Target, an ArsR family transcriptional regulator from Pseudomonadota (the sequence may be one domain of it): MVFSGDAAPPLRTGPRDPALRKARICYDHLAGEMGVRLFERMVQDRWLADDLSITTRGTAKLAEIGLSLADLPPSNRPMCRACLDWSQRRQHLAGRLGQAVLDRMLAQTWARRMPNSRVISFTPEGERRFNAWVG
Starting design, a minibinder of 80 residues: MSELEEIIEYFGEDHIRRALERIERRIKRGKVKDLDGAYETGFNQAYRVAVEAGKKSERLFYMLARYLQVEAERMFKKYQ

Predicted structure:
């Protein structure tokens, strides 16, 4: 039984809170407007190839934030995946790289996870650094 | 044909059953903290079903996503 005997419930397409829509954690990676911007830039500027493999340019861009692919722990997870963002209905980066990029932004204090929340809160300086890096 | 019968025929019963199992497991493990989390979980599982089944219908994806959100909400409330 998919729906009640009345009208079908509406699809829920993201949280109402603007902070959650802007940037939140989804499983272990950056989602929301900021996550979509990152992924779209990675594809547009060929940090990722069409098959989502990481290019030489992508490796250099990741090194700008101190991320070395060689230092990632071993894993059977795909390095990169594209996932549909619940709030934006555009894709954001997941997989081992998605986790690593979010961890790196937190470690560099561009952003922090808010306690008891899925919000990823960028400081003004962190947002400037993100914008300069992503373009 | 009911909406549930339509999504089962299109995506495959096994894919939908496994999605429901994954949703329930995540809720039982305490990974879902509120209703927004349940809705996002249902949506994400619908996307995973579409990818794994190799299906691209936007209309049927929306129907599946709505169904899985309803079930995720019901399961979330059940285990609170």
């Amino acid at each position: 039984m998919v729906f009640s005997g009345d009208a079908a419930p509406p699809l829920r397409t993201g949280p109402r809170d603007p902070a959650l829509r802007k940037a939140r954690i989804c499983y272990d990676h950056l989602a929301g407007e900021m996550g979509v911007r990152l992924f779209e830039r990675m594809v547009q500027d060929r940090w990722l190839a069409d098959d989502l493999s990481i290019t030489t340019r992508g490796t250099a861009k990741l090194a700008e934030i101190g991320l070395s692919l060689a230092d990632l722990p071993p894993s059977n997870r795909p390095m990169c995946r594209a996932c549909l963002d619940w709030s934006q209905r555009r894709q954001h980066l997941a997989g081992r790289l998605g986790q690593a990029v979010l961890d790196r932004m937190l470690a560099q204090t561009w952003a922090r996870r808010m306690p008891n929340s899925r919000v990823i809160s960028f400081t003004p300086e962190g947002e400037r650094r993100f914008n300069a890096w992503v373009g | 044909m009911s909406e549930l019968e339509e999504i089962i025929e299109y995506f495959g019963e096994d894919h939908i059953r496994r999605a429901l199992e994954r949703i329930e497991r995540r809720i039982k493990r305490g990974k879902v903290k509120d209703l927004d989390g349940a809705y996002e979980t249902g949506f994400n599982q619908a996307y995973r079903v579409a990818v794994e089944a190799g299906k691209k219908s936007e209309r049927l994806f929306y129907m599946l996503a709505r169904y899985l959100q309803v079930e995720a909400e019901r399961m979330f409330k059940k285990y609170q």

Every structure and every binding outcome below is computed from modeled complexes of target and binder; none is a laboratory measurement.

## Variant 1: Asp36 to Ile

Q: Asp36 sits on the binder's helix 3. Is the Asp36 to Ile variant worse at binding than the reference, meaning the best design so far?

A: Yes, it is predicted to be worse, and the starting design stays the reference. There, Asp36 lies against the target's Pro15 and Trp86. The model does not place the variant reliably, so Ile36 has no contacts to read. Ile is greasy and uncharged, and the loss of the negative charge may be what costs binding, though the contacts show no charged partner for Asp36.

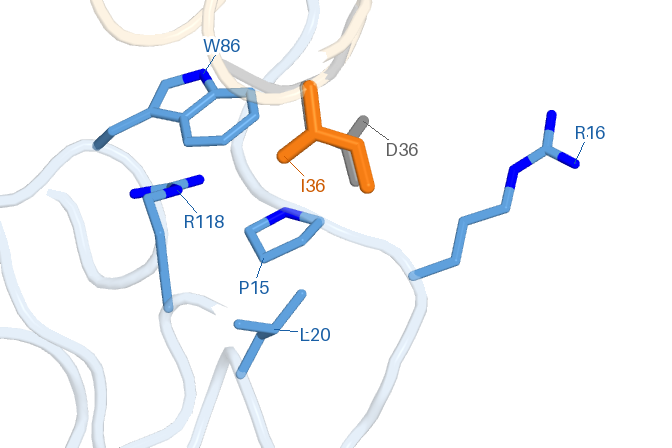
Asp36 to Ile laid onto the earlier design's pose, with the old side chain in gray, the new one in orange and target residues Pro15, Arg16, Leu20, Trp86 and Arg118 in blue. Each close-up shows one of several predicted models, with close polar atoms joined by dashes; the text goes by what most predictions agree on, which may be fewer bonds.

## Variant 2: Asp36 to Gln

Q: How is the predicted favourability of binding affected by Asp36 to Gln, a polar replacement at the same position?

A: It goes down, and the reference is unchanged. Asp36 again gives up its place beside the target's Pro15 and Trp86, and where Gln36 would settle is unclear. Gln is polar but carries no charge. As Ile and Gln are both predicted to be worse, polarity alone does not seem to replace Asp here; the missing charge remains a plausible, unproven reason.

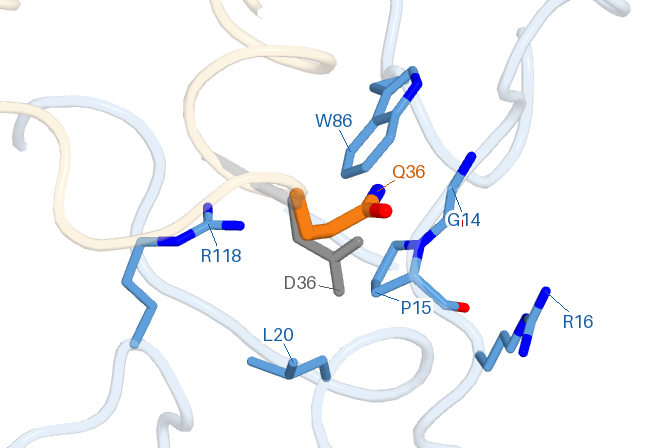
Asp36 to Gln laid onto the earlier design's pose, with target residues Gly14, Pro15, Arg16, Leu20, Trp86 and Arg118.

## Variant 3: Tyr39 to Ala, Phe43 to Val, Arg66 to Glu

Q: Two mutations fall on helix 3 and one on helix 4. Does the trio Tyr39 to Ala, Phe43 to Val and Arg66 to Glu help or hurt?

A: It hurts, by prediction, and the reference stays. In the reference, Tyr39 touches the target's Arg12 and Trp86, Phe43 touches Leu84 and Trp86, and Arg66 lies along Pro10 and Leu11. The variant's own contacts cannot be trusted. Two aromatic rings shrink and one charge flips, so lost contact area is a likely contributor, but the trio does not show which mutation matters most.

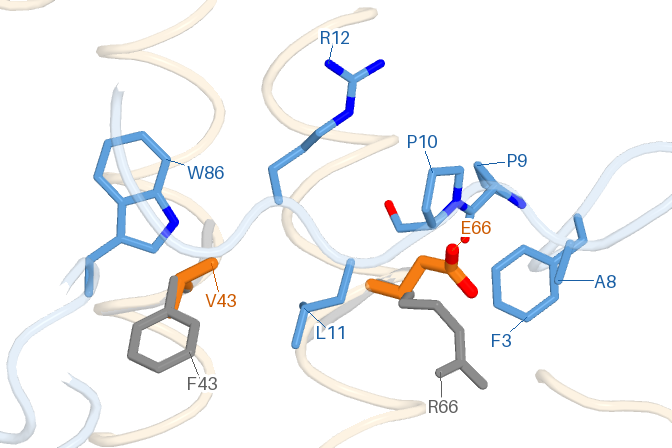
Arg66 to Glu and Phe43 to Val laid onto the earlier design's pose, with target residues Phe3, Ala8, Pro9, Pro10, Leu11, Arg12 and Trp86.

## Variant 4: Phe61 to Tyr, Gln69 to Phe, Val70 to Ala

Q: All three positions are on helix 4. Would Phe61 to Tyr, Gln69 to Phe and Val70 to Ala together disrupt binding to the target?

A: Yes, binding is predicted to be disrupted, and the reference stays. Before the change, Phe61 meets the target's Leu84, Gln69 hydrogen-bonds to the backbone of Arg12, and Val70 rests on Pro9. The new side chains have no dependable placement. Phe cannot make the side-chain hydrogen bond that Gln69 makes, which may be part of the cost; the shares of the three mutations remain unknown.

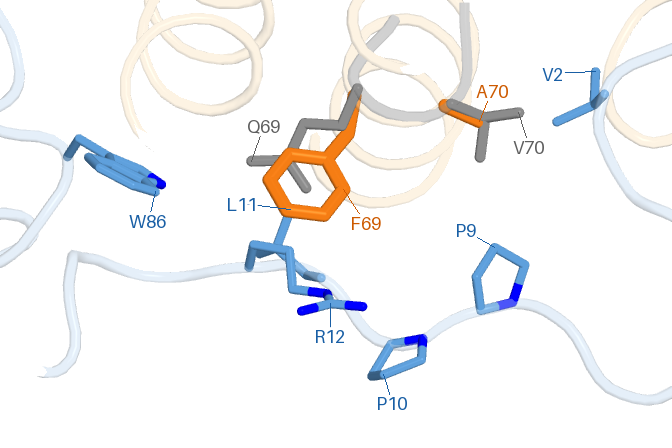
Gln69 to Phe and Val70 to Ala laid onto the earlier design's pose, with target residues Val2, Pro9, Pro10, Leu11, Arg12 and Trp86.

## Variant 5: Tyr39 to Phe

Q: This mutation removes only the hydroxyl of Tyr39, on helix 3. Does the variant hold on to the target more tightly?

A: Seemingly not; its predicted grip stays similar, and the reference is kept. Tyr39 lies against the target's Arg12 and Trp86, and Phe39 touches the same two residues. The likely reading is that the aromatic ring does the work here and the hydroxyl adds little.

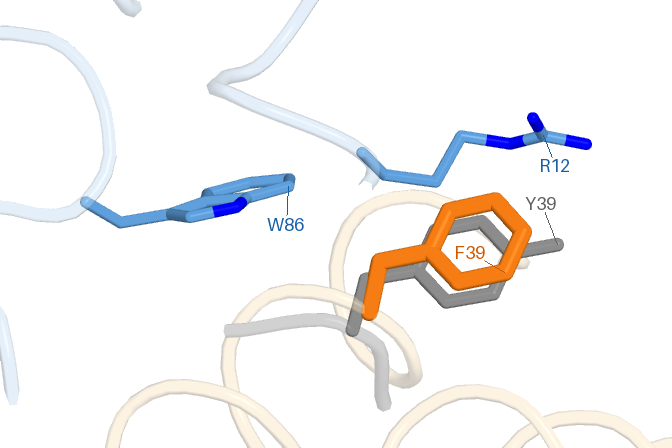
Tyr39 to Phe, with target residues Arg12 and Trp86.

## Variant 6: Tyr39 to Lys, Phe43 to Ile, Tyr62 to Phe

Q: Is the variant carrying Tyr39 to Lys and Phe43 to Ile on helix 3, plus Tyr62 to Phe on helix 4, worse at binding than the reference?

A: Yes, worse by prediction, so the reference does not move. In it, Tyr39 touches Arg12 and Trp86 of the target, Phe43 touches Leu84 and Trp86, and Tyr62 rests on Leu11 and hydrogen-bonds to Arg89. None of the replacements can be placed with certainty. Lys39 would bring a positive charge near the target's Arg12, a possible source of repulsion, but three mutations together cannot be told apart.

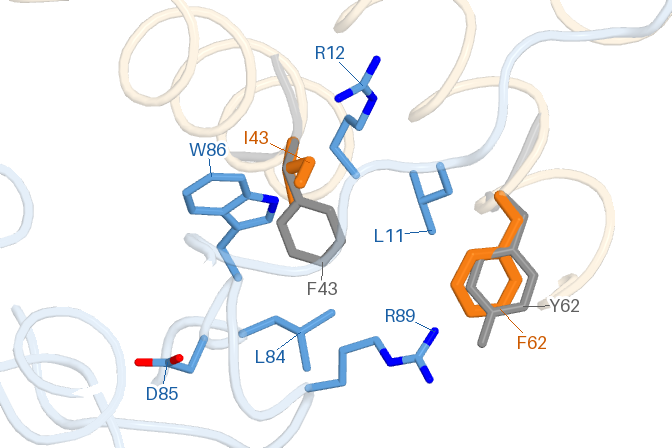
Phe43 to Ile and Tyr62 to Phe laid onto the earlier design's pose, with target residues Leu11, Arg12, Leu84, Asp85, Trp86 and Arg89.

## Variant 7: Val70 to Leu

Q: How does Val70 to Leu, a slightly larger greasy side chain on helix 4, affect the predicted favourability of binding?

A: It goes down, and the reference stays. Val70 rests on the target's Pro9. Leu is just as nonpolar, yet its contacts cannot be read with any assurance. Since the chemistry barely changes, the extra size is the likeliest problem, which would mean there is little spare room beside Pro9.

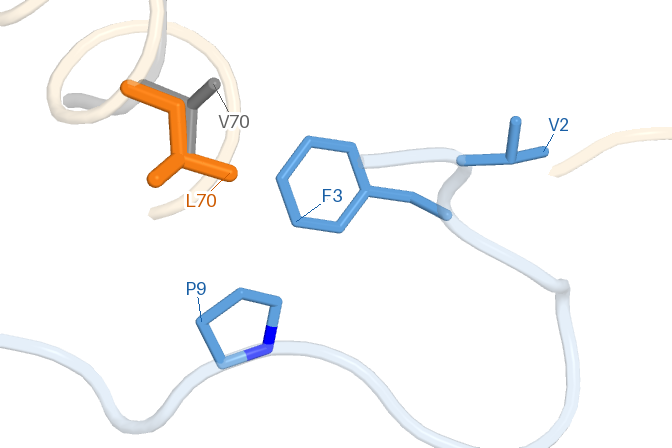
Val70 to Leu, with target residues Val2, Phe3 and Pro9.

## Variant 8: Tyr47 to Phe

Q: Tyr47 sits on helix 3. Does removing its hydroxyl, Tyr47 to Phe, help or hurt?

A: It hurts, according to the prediction, and the reference is retained. Tyr47 lies against the target's Cys83 and Leu84 and hydrogen-bonds to Gln91. Phe keeps the ring but cannot make that hydrogen bond, a probable reason for the drop. The variant's modeled position is too uncertain to show what else shifts. At Tyr39 the same change made little difference, but no hydrogen bond was at stake there.

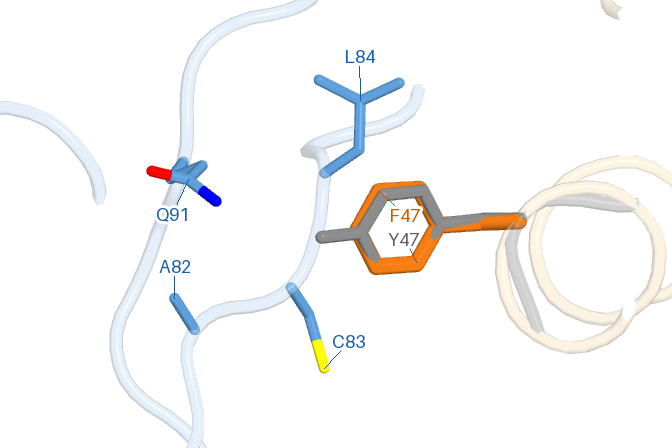
Tyr47 to Phe laid onto the earlier design's pose, with target residues Ala82, Cys83, Leu84 and Gln91.

## Variant 9: Phe43 to Tyr, Asn44 to Tyr, Gln69 to Asp

Q: Would Phe43 to Tyr and Asn44 to Tyr on helix 3, with Gln69 to Asp on helix 4, disrupt binding to the target?

A: Yes, the model expects binding to be disrupted, and the reference holds. There, Phe43 meets the target's Leu84 and Trp86, Asn44 meets Tyr27, and Gln69 hydrogen-bonds to the backbone of Arg12. The variant's contacts are unresolved. Asn44 to Tyr is a large gain in size and may crowd the interface, but nothing here separates its effect from the other two.

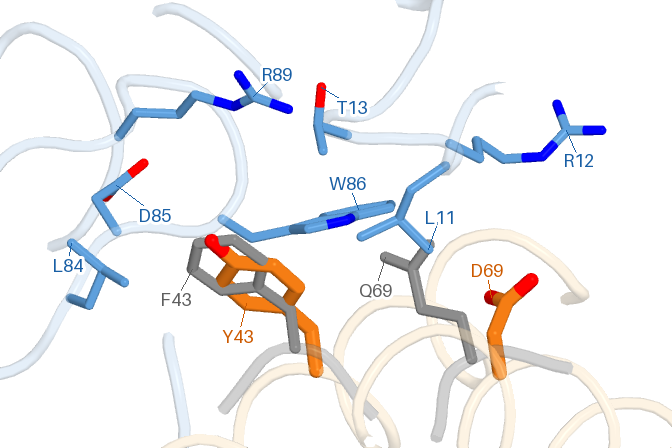
Phe43 to Tyr and Gln69 to Asp, with target residues Leu11, Arg12, Thr13, Leu84, Asp85, Trp86 and Arg89.

## Variant 10: Phe43 to Ile

Q: Phe43 to Ile was one of three mutations in variant 6 and is now made alone. Does this variant hold on to the target more tightly?

A: Seemingly not; its predicted grip loosens, and the reference stays. This single mutation is therefore enough to weaken predicted binding. Phe43 lies against the target's Leu84 and Trp86, while Ile43 cannot be placed reliably. Both side chains are greasy, so the missing aromatic ring is the likely reason.

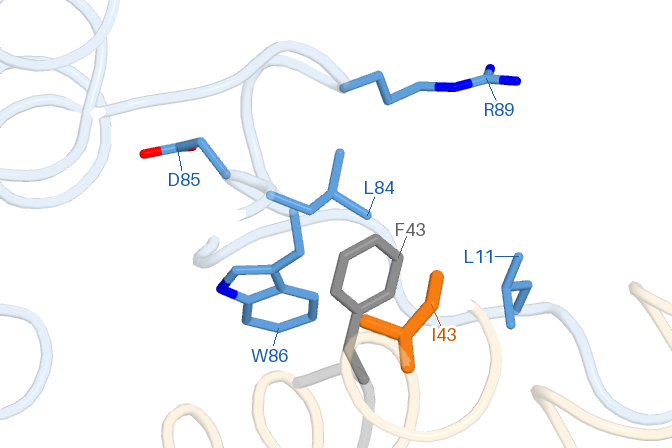
Phe43 to Ile, with target residues Leu11, Leu84, Asp85, Trp86 and Arg89.

## Variant 11: Tyr47 to Trp

Q: Is the Tyr47 to Trp variant, with a larger aromatic side chain on helix 3, worse at binding than the reference?

A: No, it is predicted to be far better, and it becomes the new reference. Trp47 still lies against the target's Cys83 and Leu84. The hydrogen bond to Gln91 is gone, replaced by one from the Trp side chain to the backbone of Ala82. Elsewhere, Tyr62 loses its hydrogen bond to Arg89. A broad ring that can still hydrogen-bond seems to suit this spot, which also fits the weaker result for Phe47.

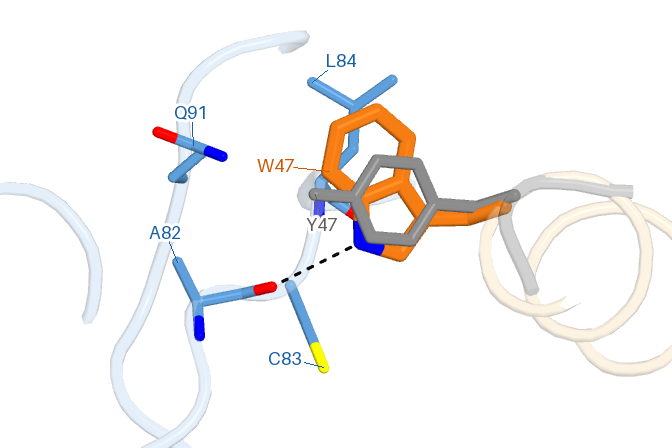
Tyr47 to Trp, with target residues Ala82, Cys83, Leu84 and Gln91.

## Variant 12: Gly37 to Asp, Tyr62 to Asp, Tyr67 to Arg

Q: How do Gly37 to Asp on helix 3 and Tyr62 to Asp and Tyr67 to Arg on helix 4, made together, affect the predicted favourability of binding?

A: It goes up, and this variant is the new reference. Gly37 had no steady contact; Asp37 touches the target's Arg118. Tyr62 rested on Leu11; Asp62 forms a salt bridge with Arg89. Tyr67 rested on Met1; Arg67 touches Ala8 and hydrogen-bonds to the backbone of Asp6. On the binder's first two helices, Leu4 shifts from Met1 to Phe3, while Ile8 and Glu13 gain contact with Met1. Opposite charges meeting probably help, but the gain belongs to the trio.

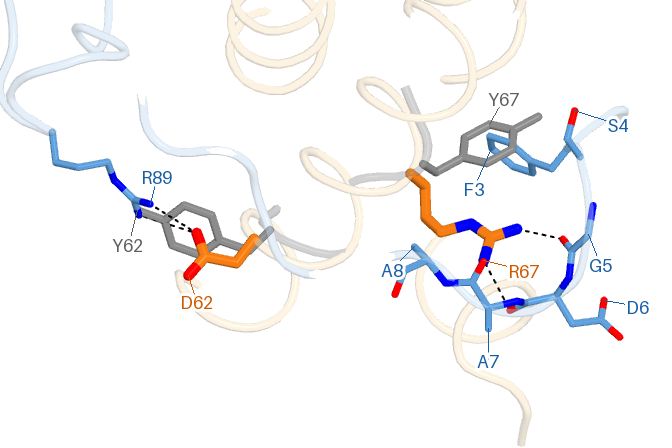
Tyr67 to Arg and Tyr62 to Asp, with target residues Phe3, Ser4, Gly5, Asp6, Ala7, Ala8 and Arg89.

## Variant 13: Glu40 to Gln

Q: Glu40 is on helix 3. Does Glu40 to Gln, nearly the same size but uncharged, help or hurt?

A: It hurts badly in the prediction, and the reference stays. Glu40 forms salt bridges with the target's Arg24 and Arg118 and also touches Trp86. Gln40 has no clear placement, but without a negative charge it cannot form salt bridges at all. That loss is the likely reason for so large a drop.

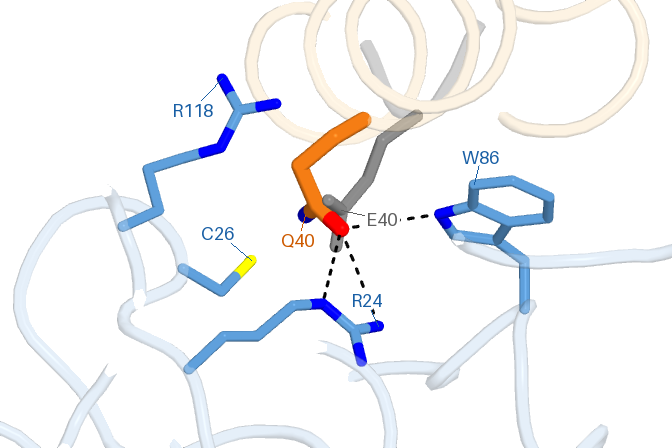
Glu40 to Gln, with target residues Arg24, Cys26, Trp86 and Arg118.

## Variant 14: Phe43 to Val

Q: Would Phe43 to Val, on helix 3, disrupt binding to the target?

A: Yes, the predicted disruption is large, and the reference is kept. In this reference Phe43 reaches four target residues: Leu11, Leu84, Trp86 and Arg89. Val43 is small and has no ring, and the model leaves its contacts unsettled. As with Ile43, a greasy side chain without the aromatic ring appears not to be enough.

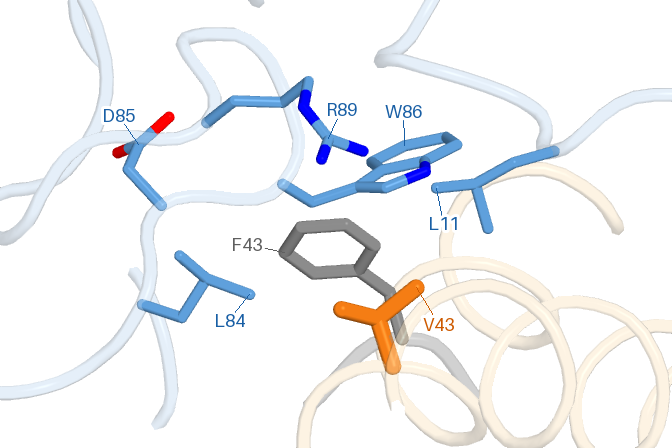
Phe43 to Val, with target residues Leu11, Leu84, Asp85, Trp86 and Arg89.

## Variant 15: Ile16 to Val, Tyr39 to Glu, Arg67 to Ala

Q: The mutations are Ile16 to Val on helix 2, Tyr39 to Glu on helix 3 and Arg67 to Ala on helix 4. Does the variant hold on to the target more tightly?

A: Seemingly not; its predicted grip loosens greatly, and the reference remains. Glu39 keeps contact with the target's Arg12 and Trp86 and gains a salt bridge with Arg12. But Val16 loses Met1 and Phe3, and Ala67 loses Ala8 and the hydrogen bond to the backbone of Asp6. Leu4, Ile8 and Glu13 also lose their contacts with Phe3 or Met1, while Ala65 gains Leu11. The smaller side chains at 16 and 67 may explain much of this, but the mutations are not separated.

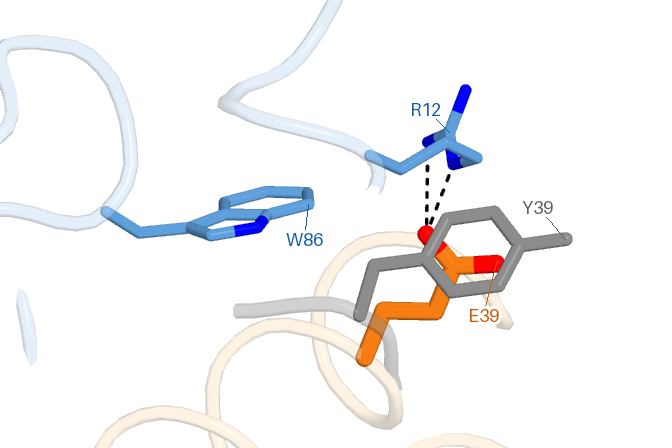
Tyr39 to Glu, with target residues Arg12 and Trp86.

## Variant 16: Glu40 to Asp

Q: Is the Glu40 to Asp variant, which keeps the charge on a shorter side chain, worse at binding than the reference?

A: Yes, far worse by prediction, so the reference does not change. Glu40 bridges the target's Arg24 and Arg118 and touches Trp86; the model gives no trustworthy contacts for Asp40. The charge is the same, so the shorter reach is the likely fault. Together with Gln40, this suggests the position needs both the charge and the length of Glu.

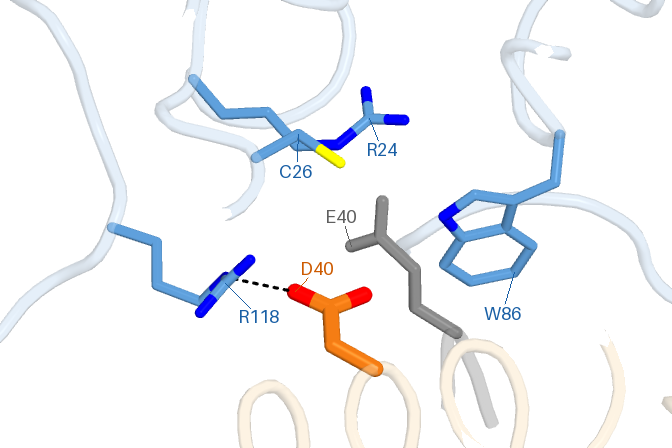
Glu40 to Asp, with target residues Arg24, Cys26, Trp86 and Arg118.

## Variant 17: Lys31 to Ala, Gln45 to Glu, Arg67 to Tyr

Q: How is the predicted favourability of binding affected by Lys31 to Ala in a loop, Gln45 to Glu on helix 3 and Arg67 to Tyr on helix 4?

A: It goes down a long way, and the reference stays. Lys31 has no steady contact with the target and Gln45 only grazes Tyr27, whereas Arg67 touches Ala8 and hydrogen-bonds to the backbone of Asp6. Arg67 to Tyr restores the starting design's residue, so losing the Arg contacts may matter. The variant's own contacts are unclear, and the three mutations cannot be ranked.

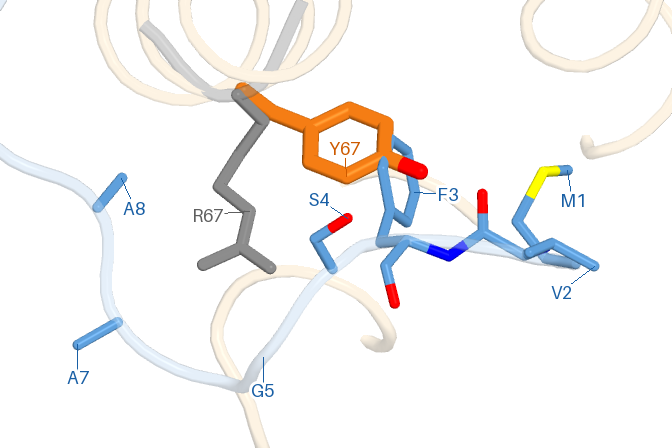
Arg67 to Tyr laid onto the earlier design's pose, with target residues Met1, Val2, Phe3, Ser4, Gly5, Ala7 and Ala8.

## Variant 18: Lys33 to Ile

Q: Lys33 lies in a loop and has no steady contact with the target. Does Lys33 to Ile help or hurt?

A: It helps, by prediction, and the variant becomes the new reference. Ile33 now rests against the target's Ser117 and Arg118. Gln45 also gains a hydrogen bond to Tyr27, while Glu71 loses its contact with Ser4. Removing a positive charge close to the target's Arg118 is a plausible reason for the gain.

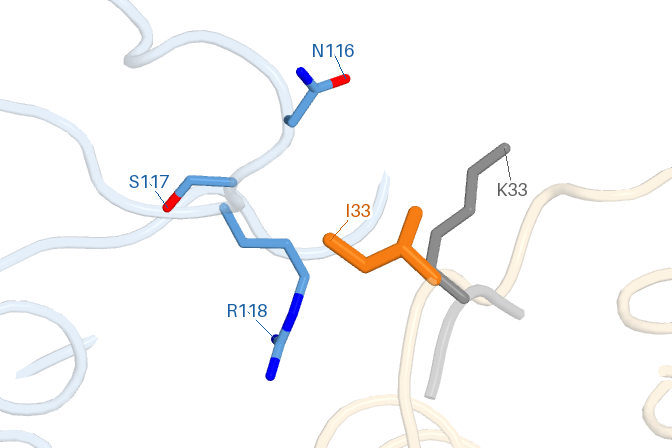
Lys33 to Ile, with target residues Asn116, Ser117 and Arg118.

## Variant 19: Leu20 to Phe

Q: Would Leu20 to Phe, on helix 2, disrupt binding to the target?

A: No, predicted binding looks undisturbed, though no better, so the reference is kept. Leu20 touches the target's Met1 and Phe3, and Phe20 touches the same pair. Glu13 loses its contact with Met1, with no visible cost overall. This greasy patch seems to accept either nonpolar side chain.

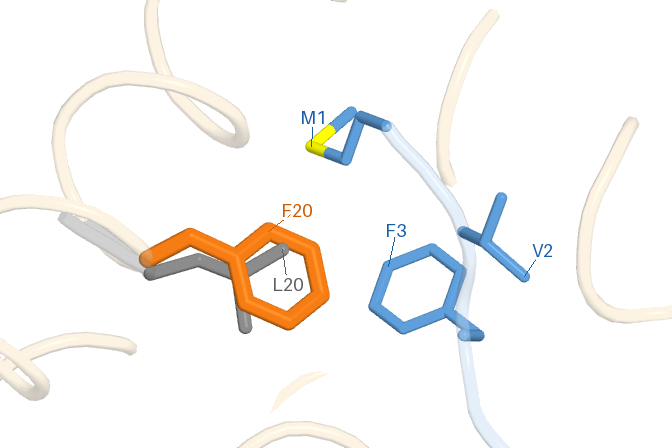
Leu20 to Phe, with target residues Met1, Val2 and Phe3.

## The best design and what this target wants

The best design overall is variant 18, predicted to bind far better than the starting design. It carries five mutations: Lys33 to Ile, Gly37 to Asp, Tyr47 to Trp, Tyr62 to Asp and Tyr67 to Arg.

Final design: MSELEEIIEYFGEDHIRRALERIERRIKRGKVIDLDDAYETGFNQAWRVAVEAGKKSERLFDMLARRLQVEAERMFKKYQ

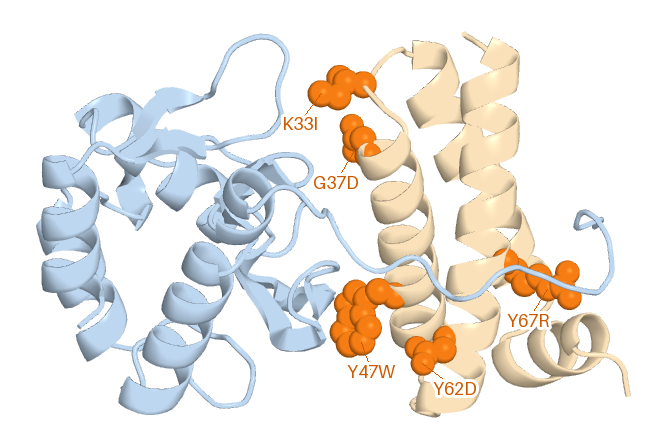
The whole final complex, with the target in pale blue, the binder in pale orange and the side chains that differ from the start as orange spheres.

Q: What do the predictions favor in a binder for this target?

A: Helix 3 carries the most clearly tested positions. At 40 they favor Glu, facing the target's Arg24 and Arg118; neither an uncharged match nor a shorter acid is tolerated. At 43 they favor Phe beside Leu84 and Trp86, since Ile and Val each fail alone; Tyr was tried only in company. At 47 they favor Trp over Tyr and Tyr over Phe, so an aromatic ring that can also hydrogen-bond looks best. At 39 Tyr and Phe are equivalent against Arg12 and Trp86, while Ala, Lys and Glu appear only in losing combinations. At 36 Asp beats Ile and Gln, for reasons the contacts leave open.

On helix 4, Val70 suits Pro9 better than Leu does. Asp62 facing Arg89 and Arg67 near Asp6 and Ala8 arrive together with Asp37, so their separate worth is unknown, although both later variants that replace Arg67 fare much worse in company with other mutations. Gln69, bonded to the backbone of Arg12, is likewise changed only in losing groups.

At the edges, the predictions favor a nonpolar Ile33 over Lys beside Ser117 and Arg118, and accept Leu or Phe at 20 against Met1 and Phe3.

What to avoid follows from the target's many arginines: giving up well-placed acids, or setting positive charge beside them without a partner. The predictions also disfavor trading Phe43 for a smaller greasy side chain, or removing a hydroxyl that holds a hydrogen bond, as at Tyr47.